Designing a nanobody against a JAB domain-containing protein

The target is a JAB domain-containing protein from Bacteroidota: MQSIKKVHYKKQAIEMFQSEIEKFEGLESGGVLIGHLEDDVLIIDKASNGGPNAVHEEFYFRADPNYIDMFIDMEIANSDCKLRYIGEWHTHPQIDPTPSDLDLQSLNEISESSGDFCILLIIGAINFQPKFFSKQAISIIKHVKERKFYLLKLNP

The starting nanobody, numbered sequentially along its chain rather than by an antibody scheme, is: EVQLQESGGGLVQAGGSLRLSCAASGSTSDIPIMGWYRQAPGKQREVVAVIAINGIAMYVDSVKGRFTISRDNAKNTVYLQMNSLKPEDTAVYYCNVRSGRFSGNQEWGKGTLVTVSS

Structure prediction before any mutation:
């Protein structure tokens, strides 16, 4: 079992989060996370947006699944397989970043197909702060073999 | 139940062009993602280009600007126009269709050899 103690966001990921929050002010946005693990530090190297057919609503986000699948393939290939799918992210612009039951169910379904760990990063944007997210929560990790959730909250 | 038939491979000089095509036949009317992969001798199969049913395409960096993927949804056929070919493009090219993340529900063609001579 990997024990993740810290998450580090690289510049492209932070810029994607900020850009999507600004573009979809008041509506949920999101995408996938690409990165790697260095010891007990999870590195988020890149984030995608939701793609052209994404659904953005006040309390709901659904990425364009074809766009997401293709983005993952390309980023893994372009990194010569040094980066991998880490998980997904989305914003809560109208509520705090606490995961909903639907969010946790989605993470469980994804973790069963990934064969390893995955995360759900939720970024709170309450009060529509355009420069950066106000809070975040990370709901982590189901290993298929262990079938457990680990909740890691950063920036309490 | 989906069968894939590739065509268009062959021997070409560096700087030349080839056009690959792959027709999907069998069960389904809508194929969400079609693509081309390649496997050079001694290497693992790698993605070259993929295209969604809505026409959005993505390319691995090494082929951007040289290769163009397209699809004809009425015929369930995907094409790869390969221009400015280089010896490192030599590989068996495989057609792929899929509907899921992490290789769920996918089918592969038998491959077509592309050899780029210097």

Every structure and outcome here is a computed prediction, and none comes from a binding measurement.

What does M58F do in the nanobody's CDR2? Met58 rests against the target's Tyr67, Met70, Phe71 and Met74. Predicted binding is far weaker, so the starting sequence remains the working design. The mutant cannot be placed on the target with confidence. A rigid ring may fit this hydrophobic patch less well than a flexible methionine.

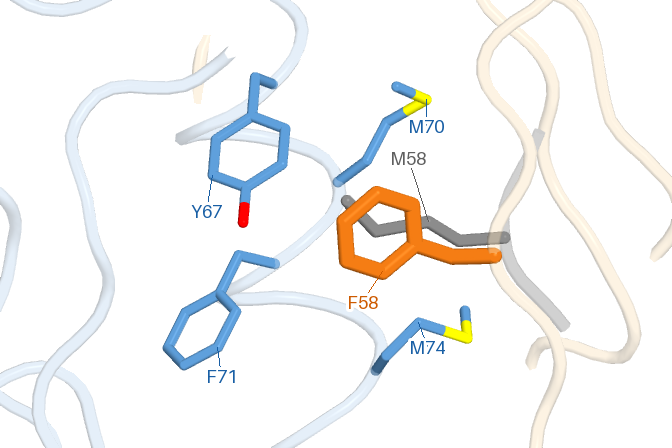
M58F beside the target's Tyr67, Met70, Phe71 and Met74, with the old side chain gray, the new one orange and target residues blue. Each close-up shows one of several predicted models, with close polar atoms joined by dashes; only those that persist from model to model count as bonds in the text.

How do I33F and R101I fare together? Ile33 in CDR1 lies against the target's Asn66 and Met70. Arg101 in CDR3 touches the target's Ile72, forms salt bridges with Asp69 and Glu88, and hydrogen bonds to Tyr85 and, through the backbone, to Asp69. The pair ranks much lower and is dropped. No reliable complex emerges. Crowding at 33 or lost polar contacts at 101 could be responsible, but this step cannot separate them.

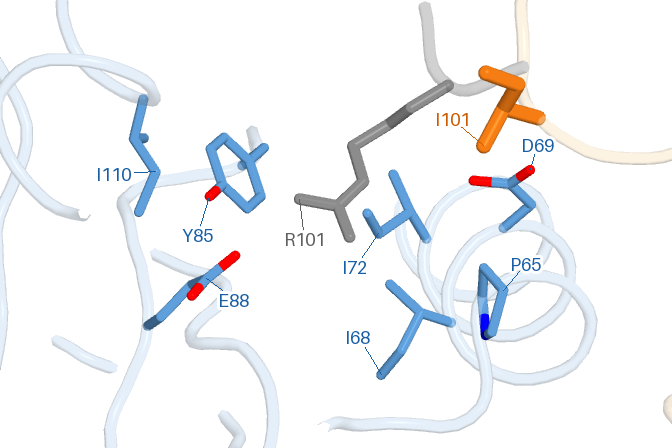
R101I with nearby target residues, including Asp69, Ile72, Tyr85 and Glu88.

What follows from N54D? Asn54 in CDR2 only grazes the target's Pro52, Asn53 and Asp64. The mutation is expected to enhance affinity and joins the working design. Asp54 hydrogen bonds to the target's Asn53, which plausibly outweighs the cost of bringing its negative charge near the target's Asp64.

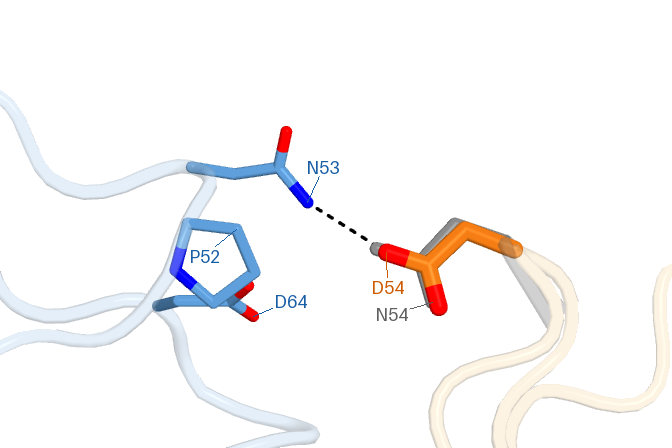
N54D next to the target's Pro52, Asn53 and Asp64.

What happens with I33R and D54A? Ile33 contacts the target's Asn66 and Met70, while Asp54 holds the hydrogen bond to Asn53. Computed binding goes down sharply, and neither mutation is kept. Arg33 still touches Asn66 and Met70, and adds a hydrogen bond to Asn66 and a salt bridge to Asp69. Ala54, however, makes no lasting contact, the binder's Ala52 leaves Met70, and its Arg101 loses the bond to Tyr85. The new polar contacts apparently fail to repay these losses, though either mutation could be the main cause.

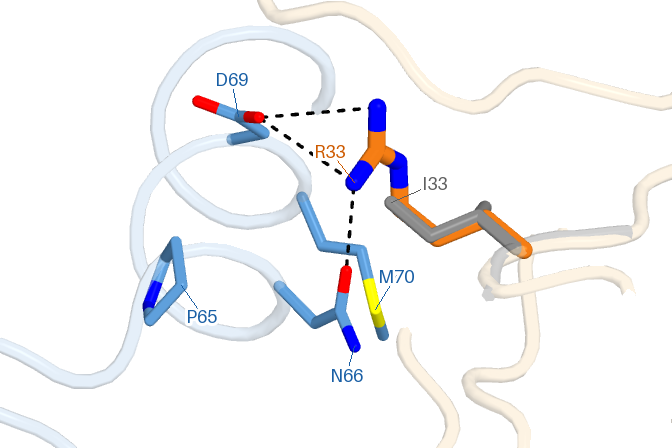
I33R among the target's Pro65, Asn66, Asp69 and Met70.

How does CDR3 respond to R101L and S103R? Arg101 reaches the target's Asp69, Ile72, Tyr85 and Glu88, whereas Ser103 has no consistent partner. Predicted binding is stronger, and both mutations are carried forward alongside N54D. Leu101 lies against the target's Pro65, and Arg103 brushes Asp69. Elsewhere, the binder's Ile33 meets Asp69, its framework Tyr37 hydrogen bonds to Asp73, and its Val47 also touches Asp73, although Ile56 leaves Met70. The gain may reflect better seating along the target helix, but neither mutation can be credited alone.

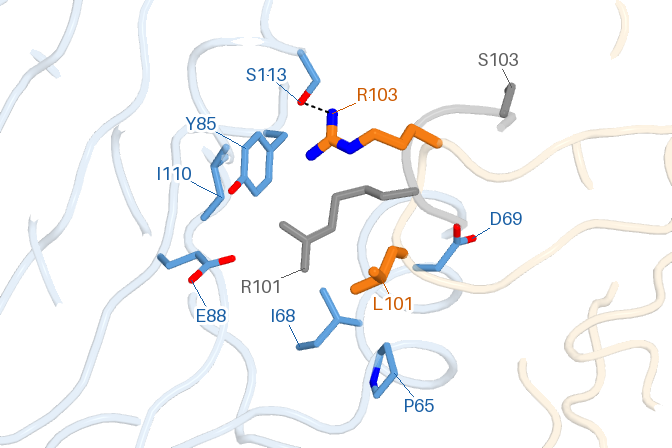
R101L and S103R with nearby target residues, including Pro65, Asp69, Tyr85 and Glu88.

What does M58F do in this new background? Met58 still sits against the target's Tyr67, Met70, Phe71 and Met74. The design ranks far lower, and methionine stays. Phe58 touches the same residues, so the contacts alone do not explain the drop. Side-chain shape probably matters here as well as hydrophobicity.

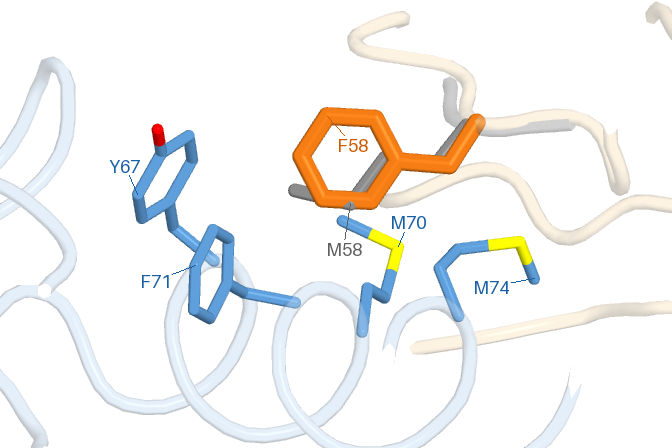
M58F against the target's Tyr67, Met70, Phe71 and Met74.

And if I56T accompanies M58F? Ile56 in CDR2 leans on the target's Pro52, and Met58 covers the hydrophobic patch. A large loss of affinity is predicted, so the pair is set aside. Thr56 touches the target's Tyr67 and Met70 and Phe58 keeps methionine's partners, while the binder's Val47 loses Asp73. Since M58F alone produces a large drop, the ring is the likely cause, and a smaller neighbor does not rescue it.

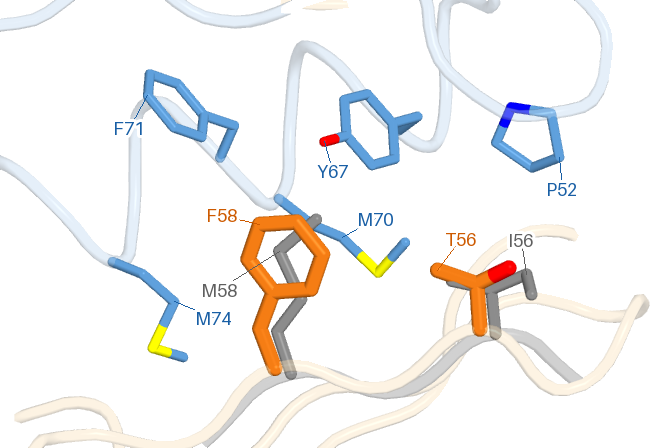
I56T and M58F with the target's Pro52, Tyr67, Met70, Phe71 and Met74.

What is the effect of P32E in CDR1? Pro32 makes only glancing contact with the target's Asn66. Computed binding is essentially unchanged, and proline is retained. Glu32 hydrogen bonds to Asn66, the binder's Phe102 reaches Ile68, and its Arg103 forms a salt bridge and a backbone hydrogen bond with Asp69. Meanwhile, the binder's Tyr37 and Val47 both lose Asp73. The gains and losses may simply cancel.

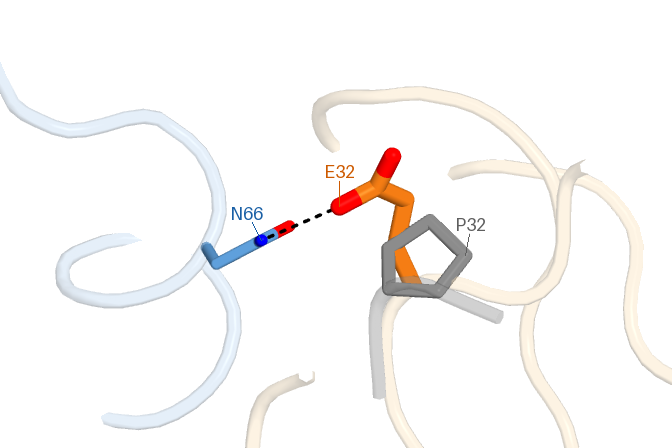
P32E beside the target's Asn66.

What does I56T do by itself? Ile56 has the target's Pro52 as its partner. The design ranks about level with the working design, which keeps isoleucine. Thr56 rests on the target's Met70 instead, apparently an even trade. This tolerance supports the view that Phe58 drives the loss when the two are combined.

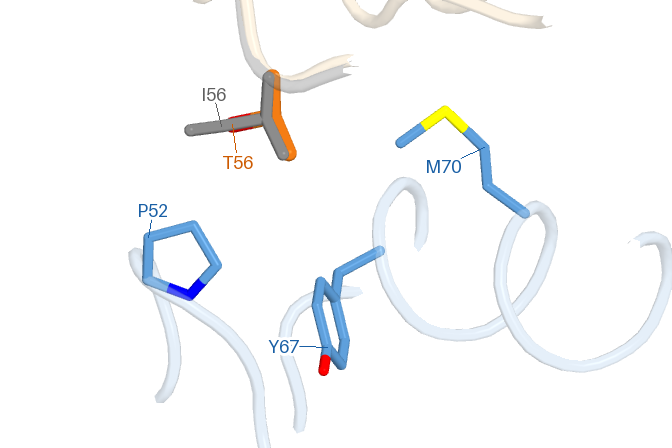
I56T near the target's Pro52, Tyr67 and Met70.

What comes of G100Y with R103D? Gly100 in CDR3 lightly touches the target's Pro65, Asn66 and Asp69, and Arg103 skims Asp69. The mutations are expected to reduce affinity greatly and are discarded. Tyr100 lies against the target's Pro65, Asp103 just reaches Ser113, and the binder's Val47 loses Asp73. Replacing glycine may restrict the loop, and aspartate may be repelled by the acidic surface nearby, but their shares of the loss are unknown.

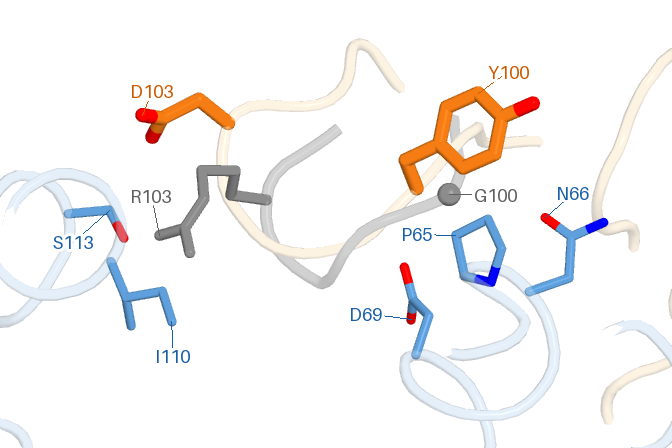
G100Y and R103D with the target's Pro65, Asn66, Asp69, Ile110 and Ser113.

How does Q106E fare? Gln106 in CDR3 has no persistent contact with the target. Predicted binding stays much the same, and the mutation is not adopted. Glu106 is equally detached, although the binder's Arg103 gains a backbone hydrogen bond to the target's Asp69. The added charge is probably too far from the target to matter.

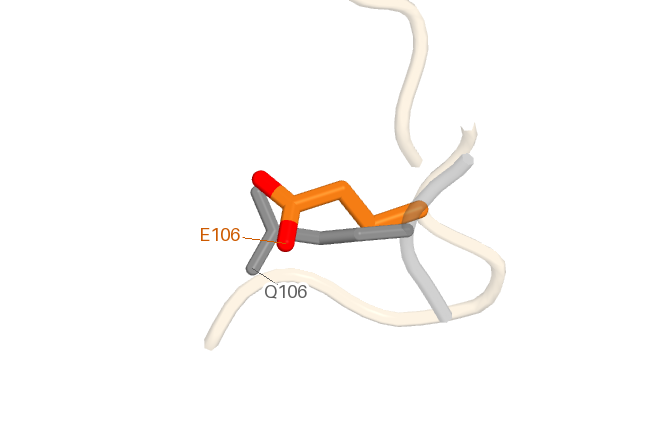
Q106E, with no target residue close enough to be drawn.

What do D54Y and R103L do together? Asp54 hydrogen bonds to the target's Asn53 while sitting near Asp64, and Arg103 lightly contacts Asp69. Computed binding goes down, so the working design stands. Tyr54 rests on the target's Pro52 and Asp64 and hydrogen bonds to Asp64, while Leu103 finds no regular partner. Giving up the Asn53 bond may cost more than the ring gains, though losing the positive charge at 103 could also contribute.

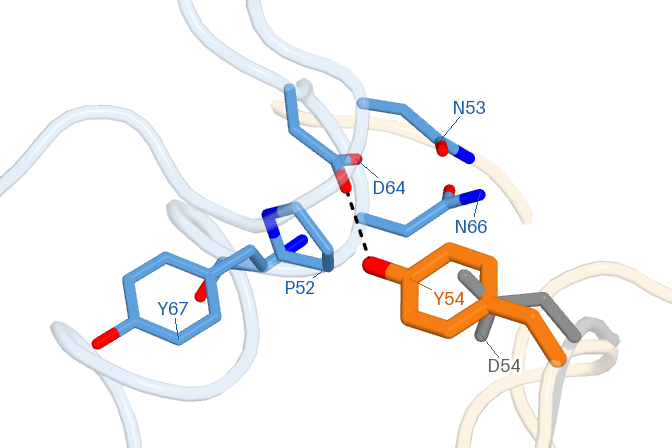
D54Y with nearby target residues, including Pro52, Asn53 and Asp64.

What about F102Y with R103Q? Phe102 in CDR3 lies against the target's Tyr85, and Arg103 sits at the edge of Asp69. No real change in affinity is expected, and both original residues stay. Tyr102 touches the target's Ile72 and makes a backbone hydrogen bond to Asp69, while Gln103 has no stable contact. Arginine therefore seems dispensable at 103, at least when tyrosine occupies 102.

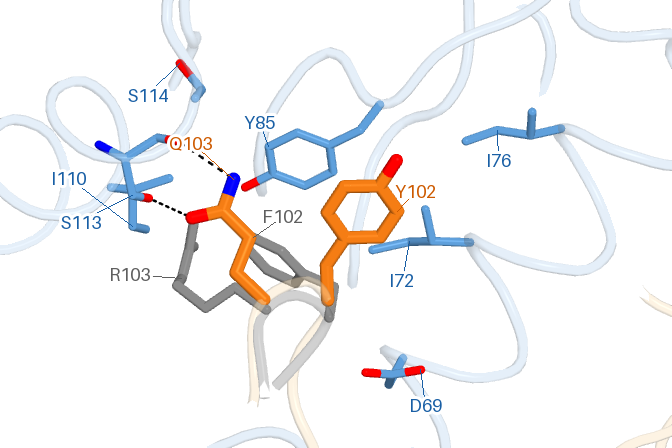
F102Y and R103Q with nearby target residues, including Asp69, Ile72 and Tyr85.

What does V50G do in CDR2? Val50 sits against the target's Met70 and Met74. Predicted binding is weaker, and valine is kept. Gly50 hardly reaches either methionine, and the nanobody shifts on the target. The binder's Pro32 now meets Asn66, Ile33 trades Asp69 for Tyr67, Ala52 leaves Met70, and Asp54 touches Pro52 but loses its bond to Asn53. Valine likely fills a hydrophobic space that helps hold the nanobody in position.

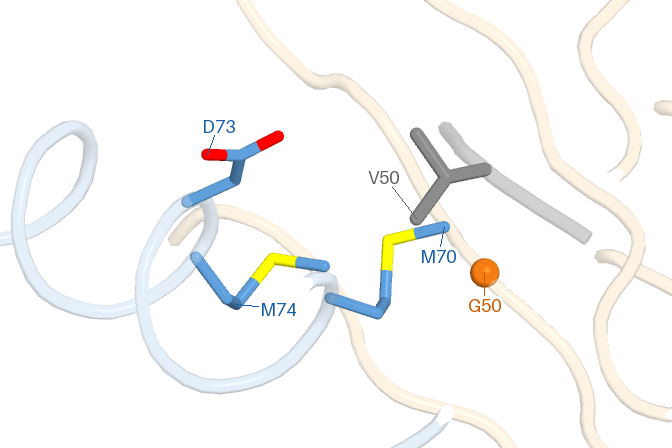
V50G near the target's Met70, Asp73 and Met74.

What happens with G100D? Gly100 lies in light contact with the target's Pro65, Asn66 and Asp69. The design ranks much lower, and glycine remains. Asp100 makes no sustained contact, and the binder's Tyr37 and Val47 both lose the target's Asp73. Repulsion from Asp69 may contribute. Because the design with Tyr100 also drops steeply, a need for glycine's small size or backbone freedom would fit both results.

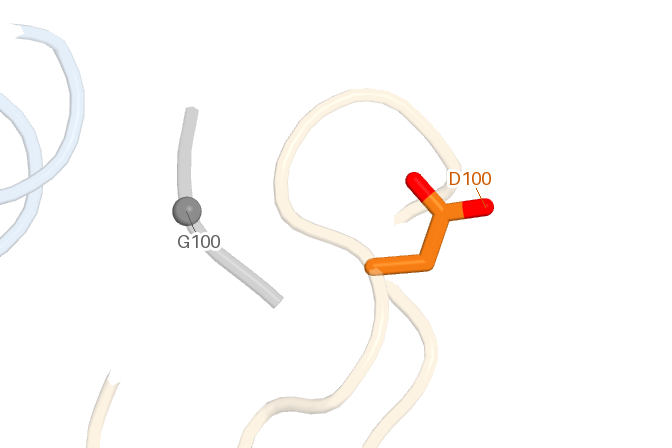
G100D, with the old binder laid onto the new pose and no target residue close enough to be drawn.

The best design overall carries N54D, R101L and S103R, ranks higher than the start and has a confidently predicted interface. Its sequence is: EVQLQESGGGLVQAGGSLRLSCAASGSTSDIPIMGWYRQAPGKQREVVAVIAIDGIAMYVDSVKGRFTISRDNAKNTVYLQMNSLKPEDTAVYYCNVRSGLFRGNQEWGKGTLVTVSS

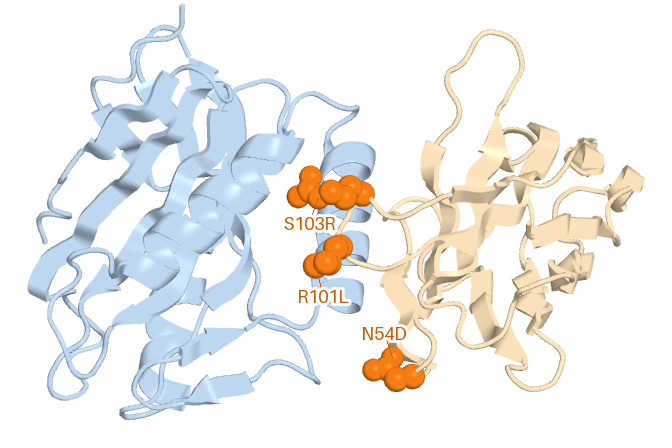
The whole final complex, with the target pale blue, the binder pale orange and the side chains that differ from the start as orange spheres.

The predictions favor a binder that covers the target's helical patch of Tyr67, Met70, Phe71 and Met74 with aliphatic side chains. Flexible methionine at binder position 58 and valine at 50 have the clearest support, and Ile33, Val47 and Ala52 complete the cover. Position 56 accepts isoleucine or threonine.

Around that patch, the modelled interface relies on polar partners. Aspartate at binder position 54 is favored over asparagine and bonds to the target's Asn53. The binder's Arg98 pairs with Asp69 and Asp73, Tyr37 bonds to Asp73, and Asp61 bonds to Asn78, although these three binder positions are untested. In CDR3, the predictions favor glycine at 100 and the combination of Leu101, against the target's Pro65, with Arg103. Phe102 supplies a ring against the target's Tyr85, and Tyr102 with Gln103 does about as well.

The changes to avoid, on these predictions, are phenylalanine at 58, glycine at 50 and aspartate at 100. Large side chains at 33, tyrosine at 100, aspartate or leucine at 103, and alanine or tyrosine at 54 are suspect, but appear only in paired mutations. An added hydrogen bond or salt bridge does not reliably improve computed binding when contacts elsewhere along the helix are lost.